# Shaping a minibinder against a bacterial peptidyl-prolyl cis-trans isomerase

Our target, a bacterial peptidyl-prolyl cis-trans isomerase, has this sequence: MKTLALFLGTLTFACAASAAAPAASAPAAPAAPAAPAAAPQTLASGMTIQHLIKGNGASPKATDSVQVHYRGTLADGTEFDSSYKRGQPISFPLNRVIPCWTEGVQAMQVGGKAKLTCPPATAYGARGVPGTIPPNATLTFEVVLLGIGG

We start from this 73-residue minibinder: QVLIDKIYDLMKEIASLLKKNPELRKSKLGRDFVEKSLDFFRPVRYEDPPQKEKEEFHSFLKENLKEVKKALQ

In silico complex, binder last:
Amino acid sequence: MKTLALFLGTLTFACAASAAAPAASAPAAPAAPAAPAAAPQTLASGMTIQHLIKGNGASPKATDSVQVHYRGTLADGTEFDSSYKRGQPISFPLNRVIPCWTEGVQAMQVGGKAKLTCPPATAYGARGVPGTIPPNATLTFEVVLLGIGG
Amino acid sequence: QVLIDKIYDLMKEIASLLKKNPELRKSKLGRDFVEKSLDFFRPVRYEDPPQKEKEEFHSFLKENLKEVKKALQ
Repeated sequence: MKTLALFLGTLTFACAASAAAPAASAPAAPAAPAAPAAAPQTLASGMTIQHLIKGNGASPKATDSVQVHYRGTLADGTEFDSSYKRGQPISFPLNRVIPCWTEGVQAMQVGGKAKLTCPPATAYGARGVPGTIPPNATLTFEVVLLGIGG
Repeated sequence: QVLIDKIYDLMKEIASLLKKNPELRKSKLGRDFVEKSLDFFRPVRYEDPPQKEKEEFHSFLKENLKEVKKALQ
């Protein structure tokens, strides 16, 4: 009877106060072993590409049409455009888009997924898109290269 | 080219009014402005949109600005 009280008294324990703190401060502890994405690579224009999934197909040329899914985000994380909202991929001539895409998508392979970071000089410049893309905005795109047409 | 400049001018005016009036920005008027602007400026589209698309967007902007101003009176 007295021996059991001894065990309980010690286990309310200064340690219990310590245990409460860790949960509140938890950074998003990584759960899964990250297969780390490839390191970002800077290309000639100053844009960067980070391959999230390396494709195994062909790489397009600037004169090709390509089919993609994509999301575009501002520096603050705001999504300003998405092919997923339209419910279907987009096809386009690669030499008739913003320079960031013309250069960056040529570095991809069909079946690949990449993160493109577009300095304003490779995107919408000082003019931006009023109300949506600020002047001199750096943009981030996640692009999935679904195919090469033509 | 002149039409594209008018488009930018209208967009700047609407964007300014919506920035000053957050409740309008959240409304259908503000959402329509953003969605139509994205449709027009989508990065995978032509640098010089077809004249018909410019005219349609310009007409939308004029009506959208009119409705925004009306909502502010």

The starting design meets the target in two areas. Its first helix lies against a target loop carrying Arg127 and Pro130. Its third helix covers a largely hydrophobic surface that includes the target's Phe80, Phe92, Val97, Trp101 and Tyr124, with Arg86 nearby. All structures and binding effects here are computed, and none has been tested by experiment.

## Trial 1: Position 8

We begin with aspartate in place of the binder's Tyr8, which rests against the target's Arg127 and Pro130. The variant is predicted to bind more weakly, and the starting design remains the current lead. No reliable binding pose emerges. A short carboxylate probably cannot supply the broad surface that a ring offers proline and arginine.

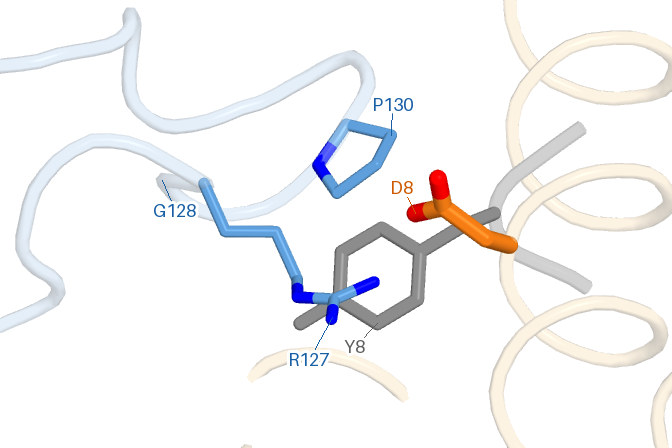
Aspartate in place of Tyr8 near the target's Arg127 and Pro130, with the old side chain gray, the new one orange and target residues blue. Here and below, any dashes link polar atoms that lie close in one sampled model; the text goes by what most predictions agree on, which may be fewer bonds.

## Trial 2: Position 43

Next comes phenylalanine in place of Pro43, which touches the target's Tyr124 and Phe141 from the third helix. Predicted affinity rises, making this the current lead.

The binder shifts, and Phe43 settles against the target's Ile90, Phe92 and Val97, hydrophobic partners that plausibly suit a large ring. Other contacts rearrange too: the binder's Glu35 forms a salt bridge with target Arg86, while its Val44 leaves target Phe92.

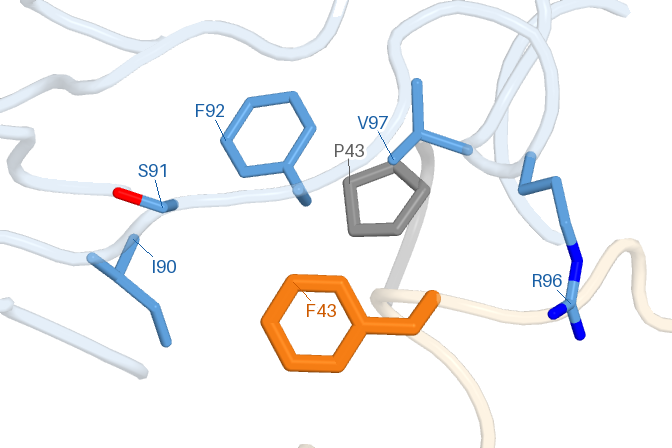
Phenylalanine in place of Pro43 near the target's Ile90, Phe92 and Val97, with the old binder laid onto the new pose.

## Trial 3: Positions 12, 15 and 35

Here we have arginine in place of Lys12, lysine in place of Ala15 and leucine in place of Glu35. Lys12 lies on the target's Pro130, Ala15 grazes its Pro130 and Gly131, and Glu35 pairs with its Arg86.

Together they are predicted to impair binding severely, and we discard them. The model cannot place this binder with confidence. Crowding at the loop or the loss of the salt bridge could be responsible.

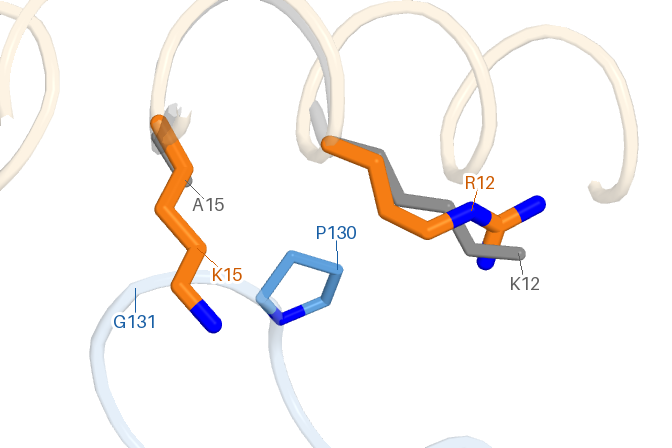
Arginine in place of Lys12 and lysine in place of Ala15, beside the target's Pro130 and Gly131.

## Trial 4: Positions 37, 38 and 42

Now take proline in place of Ser37, tyrosine in place of Leu38 and glutamine in place of Arg42. Ser37 brushes the target's Val129, and Leu38 contacts its Phe80, Asp81 and Thr132. Arg42 hydrogen-bonds to target Tyr70 and pairs with Asp81, close to the like-charged Arg86.

Predicted affinity falls steeply, so the current lead stands. Again there is no trustworthy pose. Proline may disrupt the helix, but we cannot separate its effect from the others.

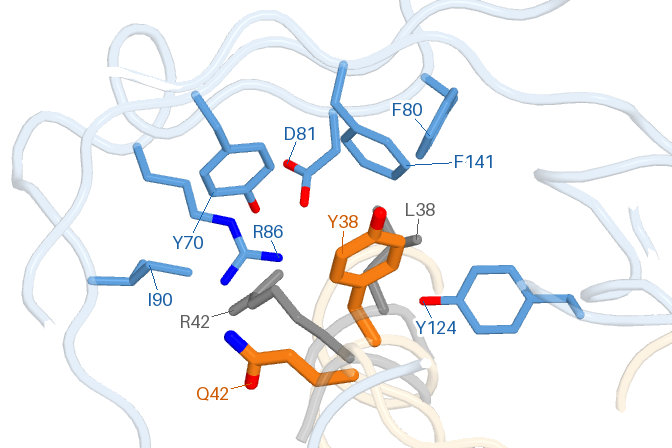
Tyrosine in place of Leu38 and glutamine in place of Arg42, near the target's Tyr70, Phe80, Asp81 and Arg86.

## Trial 5: Position 42

Consider phenylalanine in place of Arg42, the residue engaging the target's Tyr70 and Asp81. This design is predicted to bind more tightly and becomes the current lead.

Phe42 nestles among the target's Val97, Ile98, Trp101 and Tyr124, and its backbone hydrogen-bonds to that of Ile98. Burying a nonpolar ring there apparently outweighs losing arginine's polar contacts and the salt bridge from binder Glu35 to target Arg86.

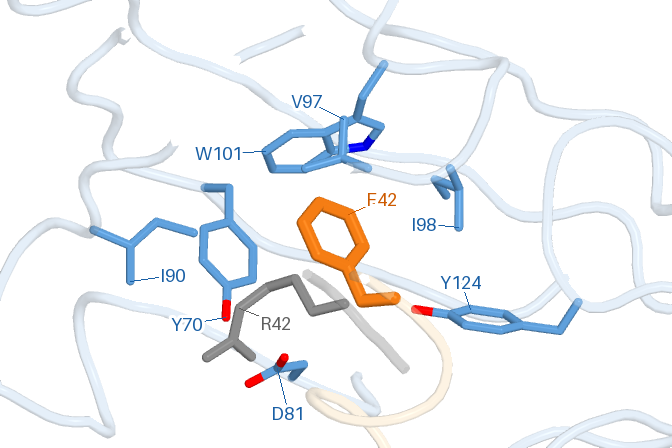
Phenylalanine in place of Arg42, amid the target's Tyr70, Asp81, Val97, Ile98, Trp101 and Tyr124.

## Trial 6: Position 42

What about tyrosine in place of Phe42, in that pocket beside the target's Trp101? The added hydroxyl is predicted to impair binding greatly, and we keep phenylalanine.

Tyr42 lies against target Tyr70 instead, the backbone hydrogen bond disappears, and the binder's Phe43 loses target Phe92 and Val97. The pocket likely lacks room or a polar partner for the hydroxyl.

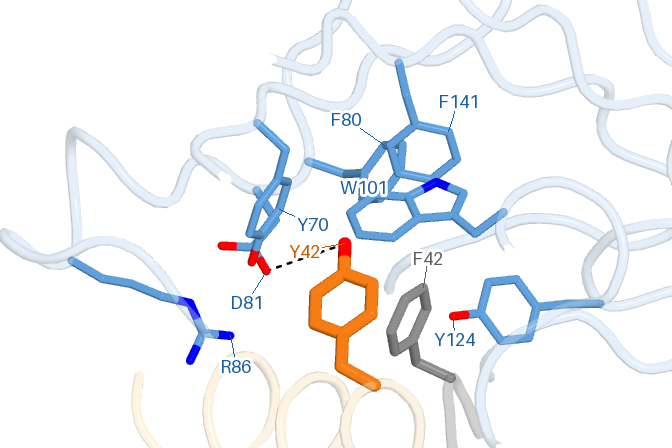
Tyrosine in place of Phe42, near the target's Tyr70, Trp101 and Tyr124.

## Trial 7: Positions 34, 41 and 44

This trial combines threonine in place of Val34, leucine in place of Phe41 and asparagine in place of Val44. Val34 skims the target's Phe80 and Thr132, Phe41 presses on its Tyr124 and Val129, and Val44 by now has no consistent partner.

The combination is predicted to improve binding and takes over as the current lead. Leu41 keeps both partners, Thr34 and Asn44 lightly touch target Thr132 and Arg96 respectively, and the binder's Ala15 now sits against target Pro130. Polar residues may suit these edges, though no single replacement can take the credit.

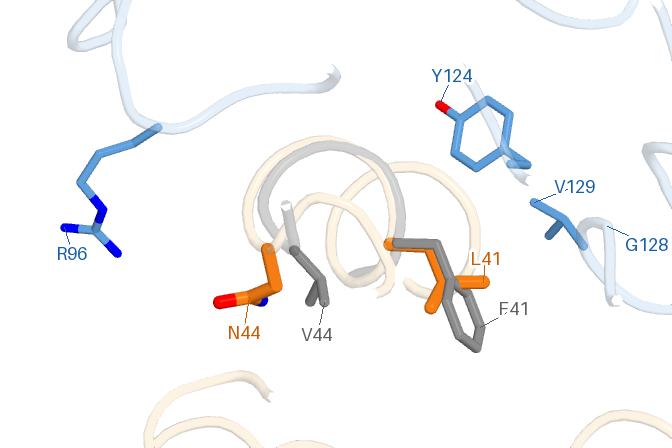
Leucine in place of Phe41 and asparagine in place of Val44, near the target's Arg96, Tyr124 and Val129.

## Trial 8: Position 50

We move to a binder loop, with tyrosine in place of Pro50, which makes no lasting target contact. Predicted affinity is essentially unchanged, and proline stays. Tyr50 leans on the target's Arg96 and hydrogen-bonds to it, but such a peripheral contact may gain little over contact with water.

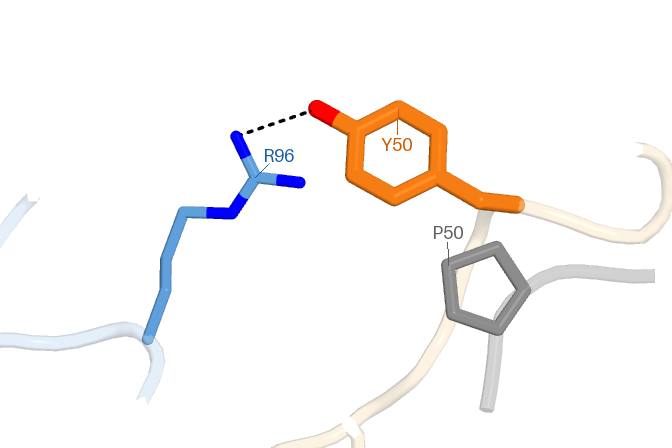
Tyrosine in place of Pro50, beside the target's Arg96.

## Trial 9: Position 25

In the second helix, we try lysine in place of Arg25, which just reaches the target's Gly131. The variant is predicted to bind about as tightly and is not adopted. Lysine keeps the charge and the glancing contact, so the target probably sees little difference.

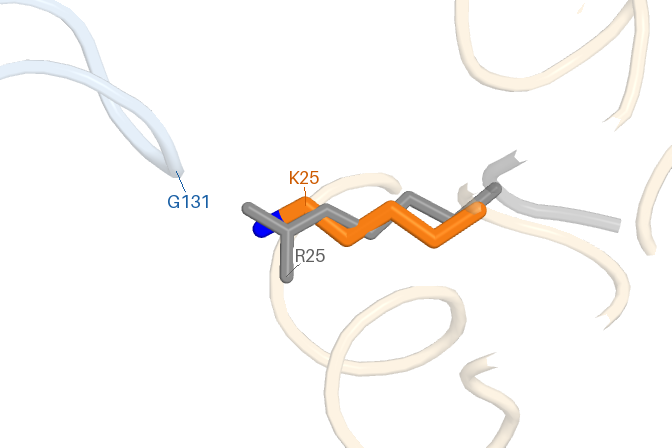
Lysine in place of Arg25, near the target's Gly131.

## Trial 10: Positions 35, 42 and 43

Now we have threonine in place of Glu35, leucine in place of Phe42 and tyrosine in place of Phe43. Glu35 rests on the target's Arg86, Phe42 fills the pocket by Trp101, and Phe43 covers Phe92 and Val97.

This design is predicted to bind far more weakly, and we set it aside. Thr35 hardly reaches target Arg86, Leu42 loses target Tyr124 but retains its other contacts, and Tyr43 keeps both partners. Poorer pocket filling or an awkward hydroxyl might contribute, but the cause is unresolved.

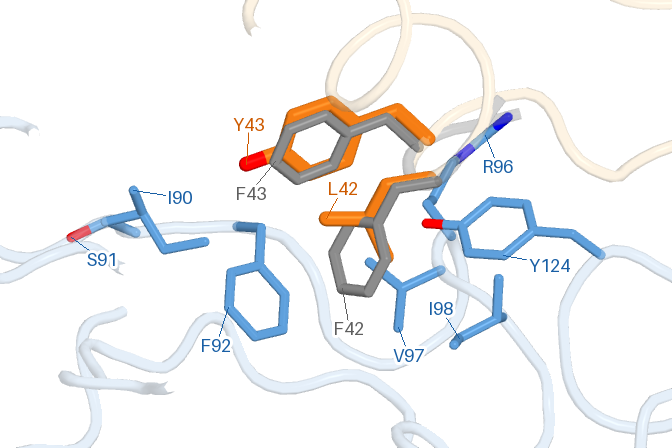
Leucine in place of Phe42 and tyrosine in place of Phe43, near the target's Phe92, Val97, Ile98 and Tyr124.

## Trial 11: Positions 44, 45 and 53

Next are glutamine in place of Asn44, lysine in place of Arg45 and proline in place of Glu53. Asn44 grazes the target's Arg96, Glu53 forms a salt bridge with it, and Arg45 lies against target Val97.

Predicted affinity holds about steady, and the current lead remains. Gln44 and Lys45 make only light contacts, and Pro53 gives up the salt bridge, suggesting that this rim is forgiving.

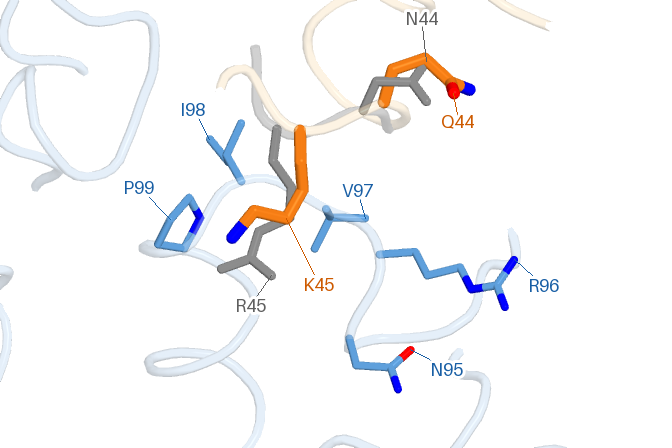
Glutamine in place of Asn44 and lysine in place of Arg45, near the target's Arg96 and Val97.

## Trial 12: Position 18

Here is phenylalanine in place of Leu18, a first-helix residue with no regular target partner. The replacement is predicted to leave binding much as it was, so we retain leucine. The ring finds no partner either, which likely explains the result.

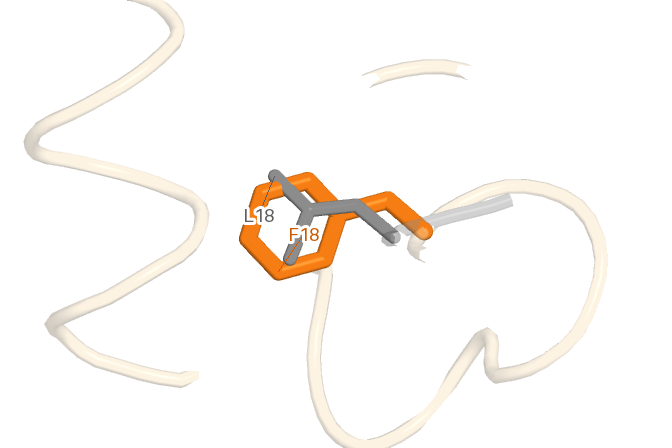
Phenylalanine in place of Leu18, with no target residue close enough to draw.

## Trial 13: Position 46

Take glycine in place of Tyr46, which contacts the target's Ala123 and Tyr124 and hydrogen-bonds to the backbone of Ala121. Predicted affinity barely moves, and we stay with the current lead. Glycine loses all these interactions, so the contacts alone do not explain the outcome.

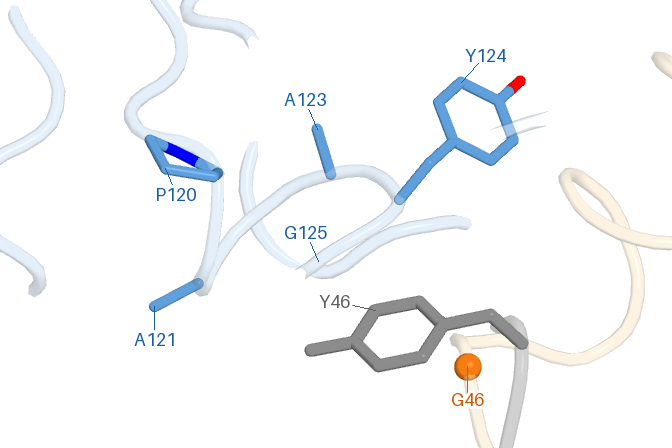
Glycine in place of Tyr46, near the target's Ala121, Ala123 and Tyr124.

## Trial 14: Position 8

We return to the ring lying on the target's Arg127 and Pro130, with leucine in place of Tyr8. Predicted affinity falls sharply, so tyrosine stays.

Leu8 still touches target Arg127 but misses Pro130, and the binder's Asp5 loses its salt bridge to Arg127. Taken with the aspartate result, this suggests that tyrosine's reach and flat face matter, beyond simple hydrophobicity.

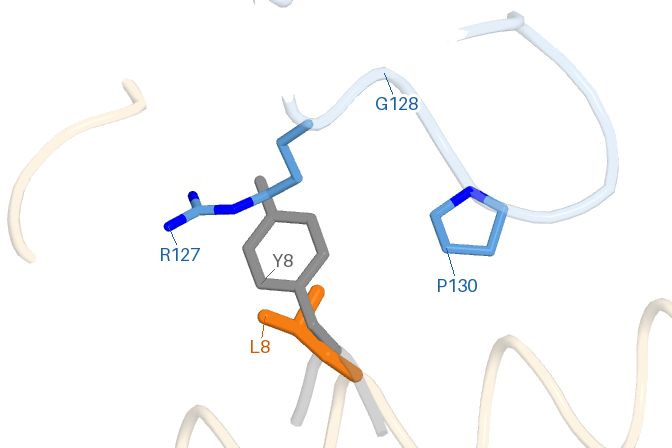
Leucine in place of Tyr8, beside the target's Arg127 and Pro130.

## Trial 15: Position 45

Now comes phenylalanine in place of Arg45, which lies on the target's Val97. The variant is predicted to bind more weakly and is dropped. Phe45 moves onto target Ile98 and Pro99. Since lysine was tolerated among other replacements, this position may prefer a flexible, charged side chain.

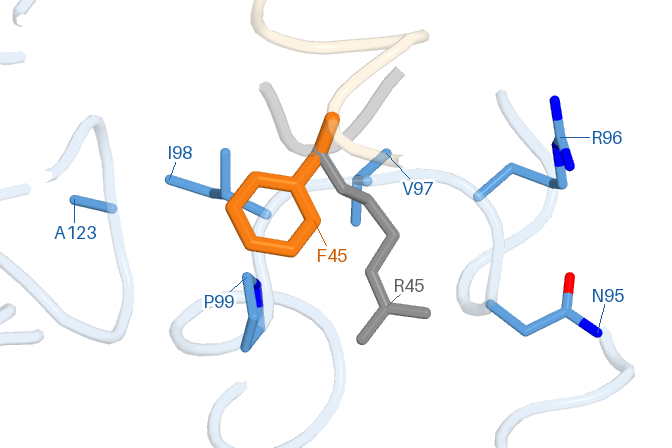
Phenylalanine in place of Arg45, near the target's Val97, Ile98 and Pro99.

## Trial 16: Positions 39, 48 and 64

Consider arginine in place of Asp39, glutamate in place of Asp48 and leucine in place of Asn64. Only Asp39 engages the target, pairing with Arg86 while sitting near the like-charged Asp81.

The set is predicted to make little difference to binding and is not carried forward. Arg39 merely brushes target Ile90, Glu48 and Leu64 find no partners, and the binder's Glu47 gains a salt bridge with target Arg96. Gains and losses may cancel.

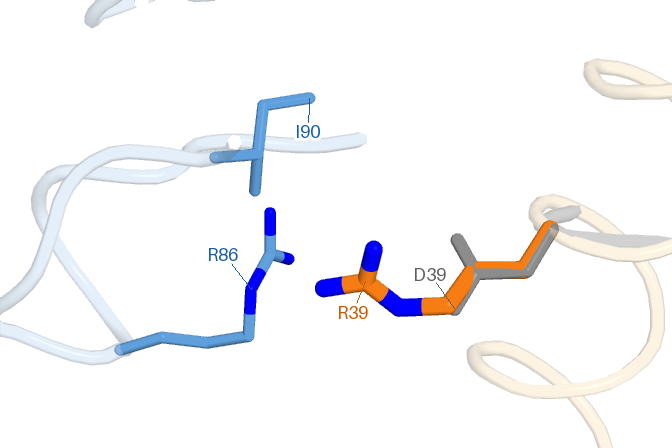
Arginine in place of Asp39, near the target's Arg86 and Ile90.

## Trial 17: Position 5

We try glutamate in place of Asp5, the salt-bridge partner of the target's Arg127. Predicted affinity stays about level, and aspartate remains. Glu5 makes the same bridge, so either length of acid seems to serve.

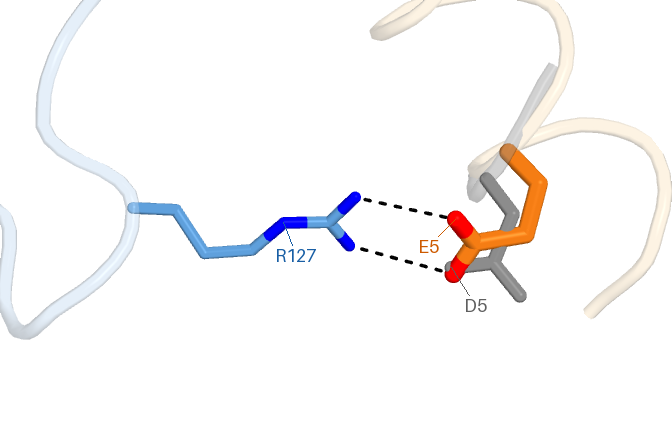
Glutamate in place of Asp5, beside the target's Arg127.

## Trial 18: Position 43

This trial puts proline in place of Phe43, restoring the original residue where the ring covers the target's Phe92 and Val97. The reversal is predicted to impair binding heavily, and we keep phenylalanine. Pro43 touches target Arg96 instead, probably being too compact to cover the hydrophobic patch.

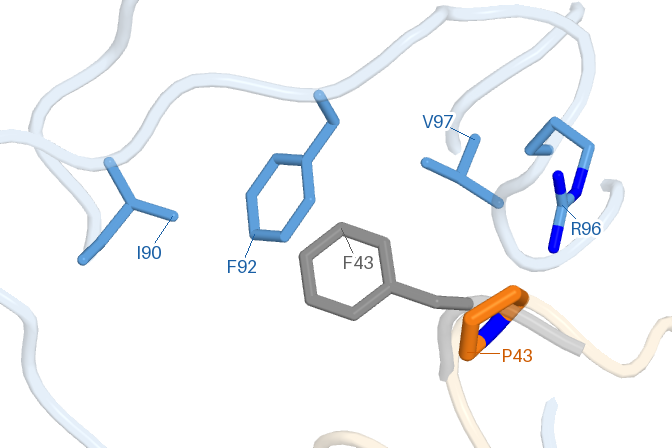
Proline in place of Phe43, near the target's Phe92, Arg96 and Val97.

## What this target wants from a binder

The best design overall comes from trial 7: QVLIDKIYDLMKEIASLLKKNPELRKSKLGRDFTEKSLDFLFFNRYEDPPQKEKEEFHSFLKENLKEVKKALQ

It carries Thr34, Leu41, Phe42, Phe43 and Asn44, and is predicted to bind far more tightly than the starting design, with a confidently modeled interface.

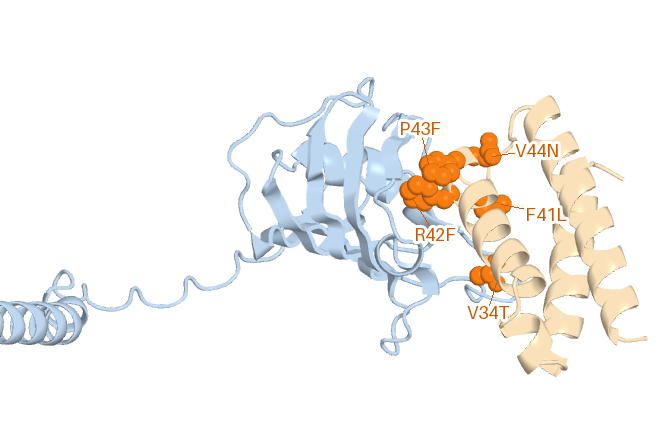
The final complex, with the target pale blue, the binder pale orange and side chains that differ from the start as orange spheres.

The predictions favor phenylalanine at binder position 42, among the target's Val97, Ile98, Trp101 and Tyr124, and another at 43, over its Phe92 and Val97. Leucines at 38 and 41 extend this hydrophobic face, though neither is tested alone. On the first helix, they favor tyrosine at 8 against target Arg127 and Pro130, with either acid at 5 pairing with Arg127.

Binder positions 18, 25, 46 and 50 tolerate the replacements tried, and an added contact at the rim need not raise predicted affinity. The predictions argue against aspartate or leucine at 8, proline at 43 and phenylalanine at 45. At 42, they disfavor arginine and, strongly, tyrosine: this pocket appears to want a ring without a hydroxyl.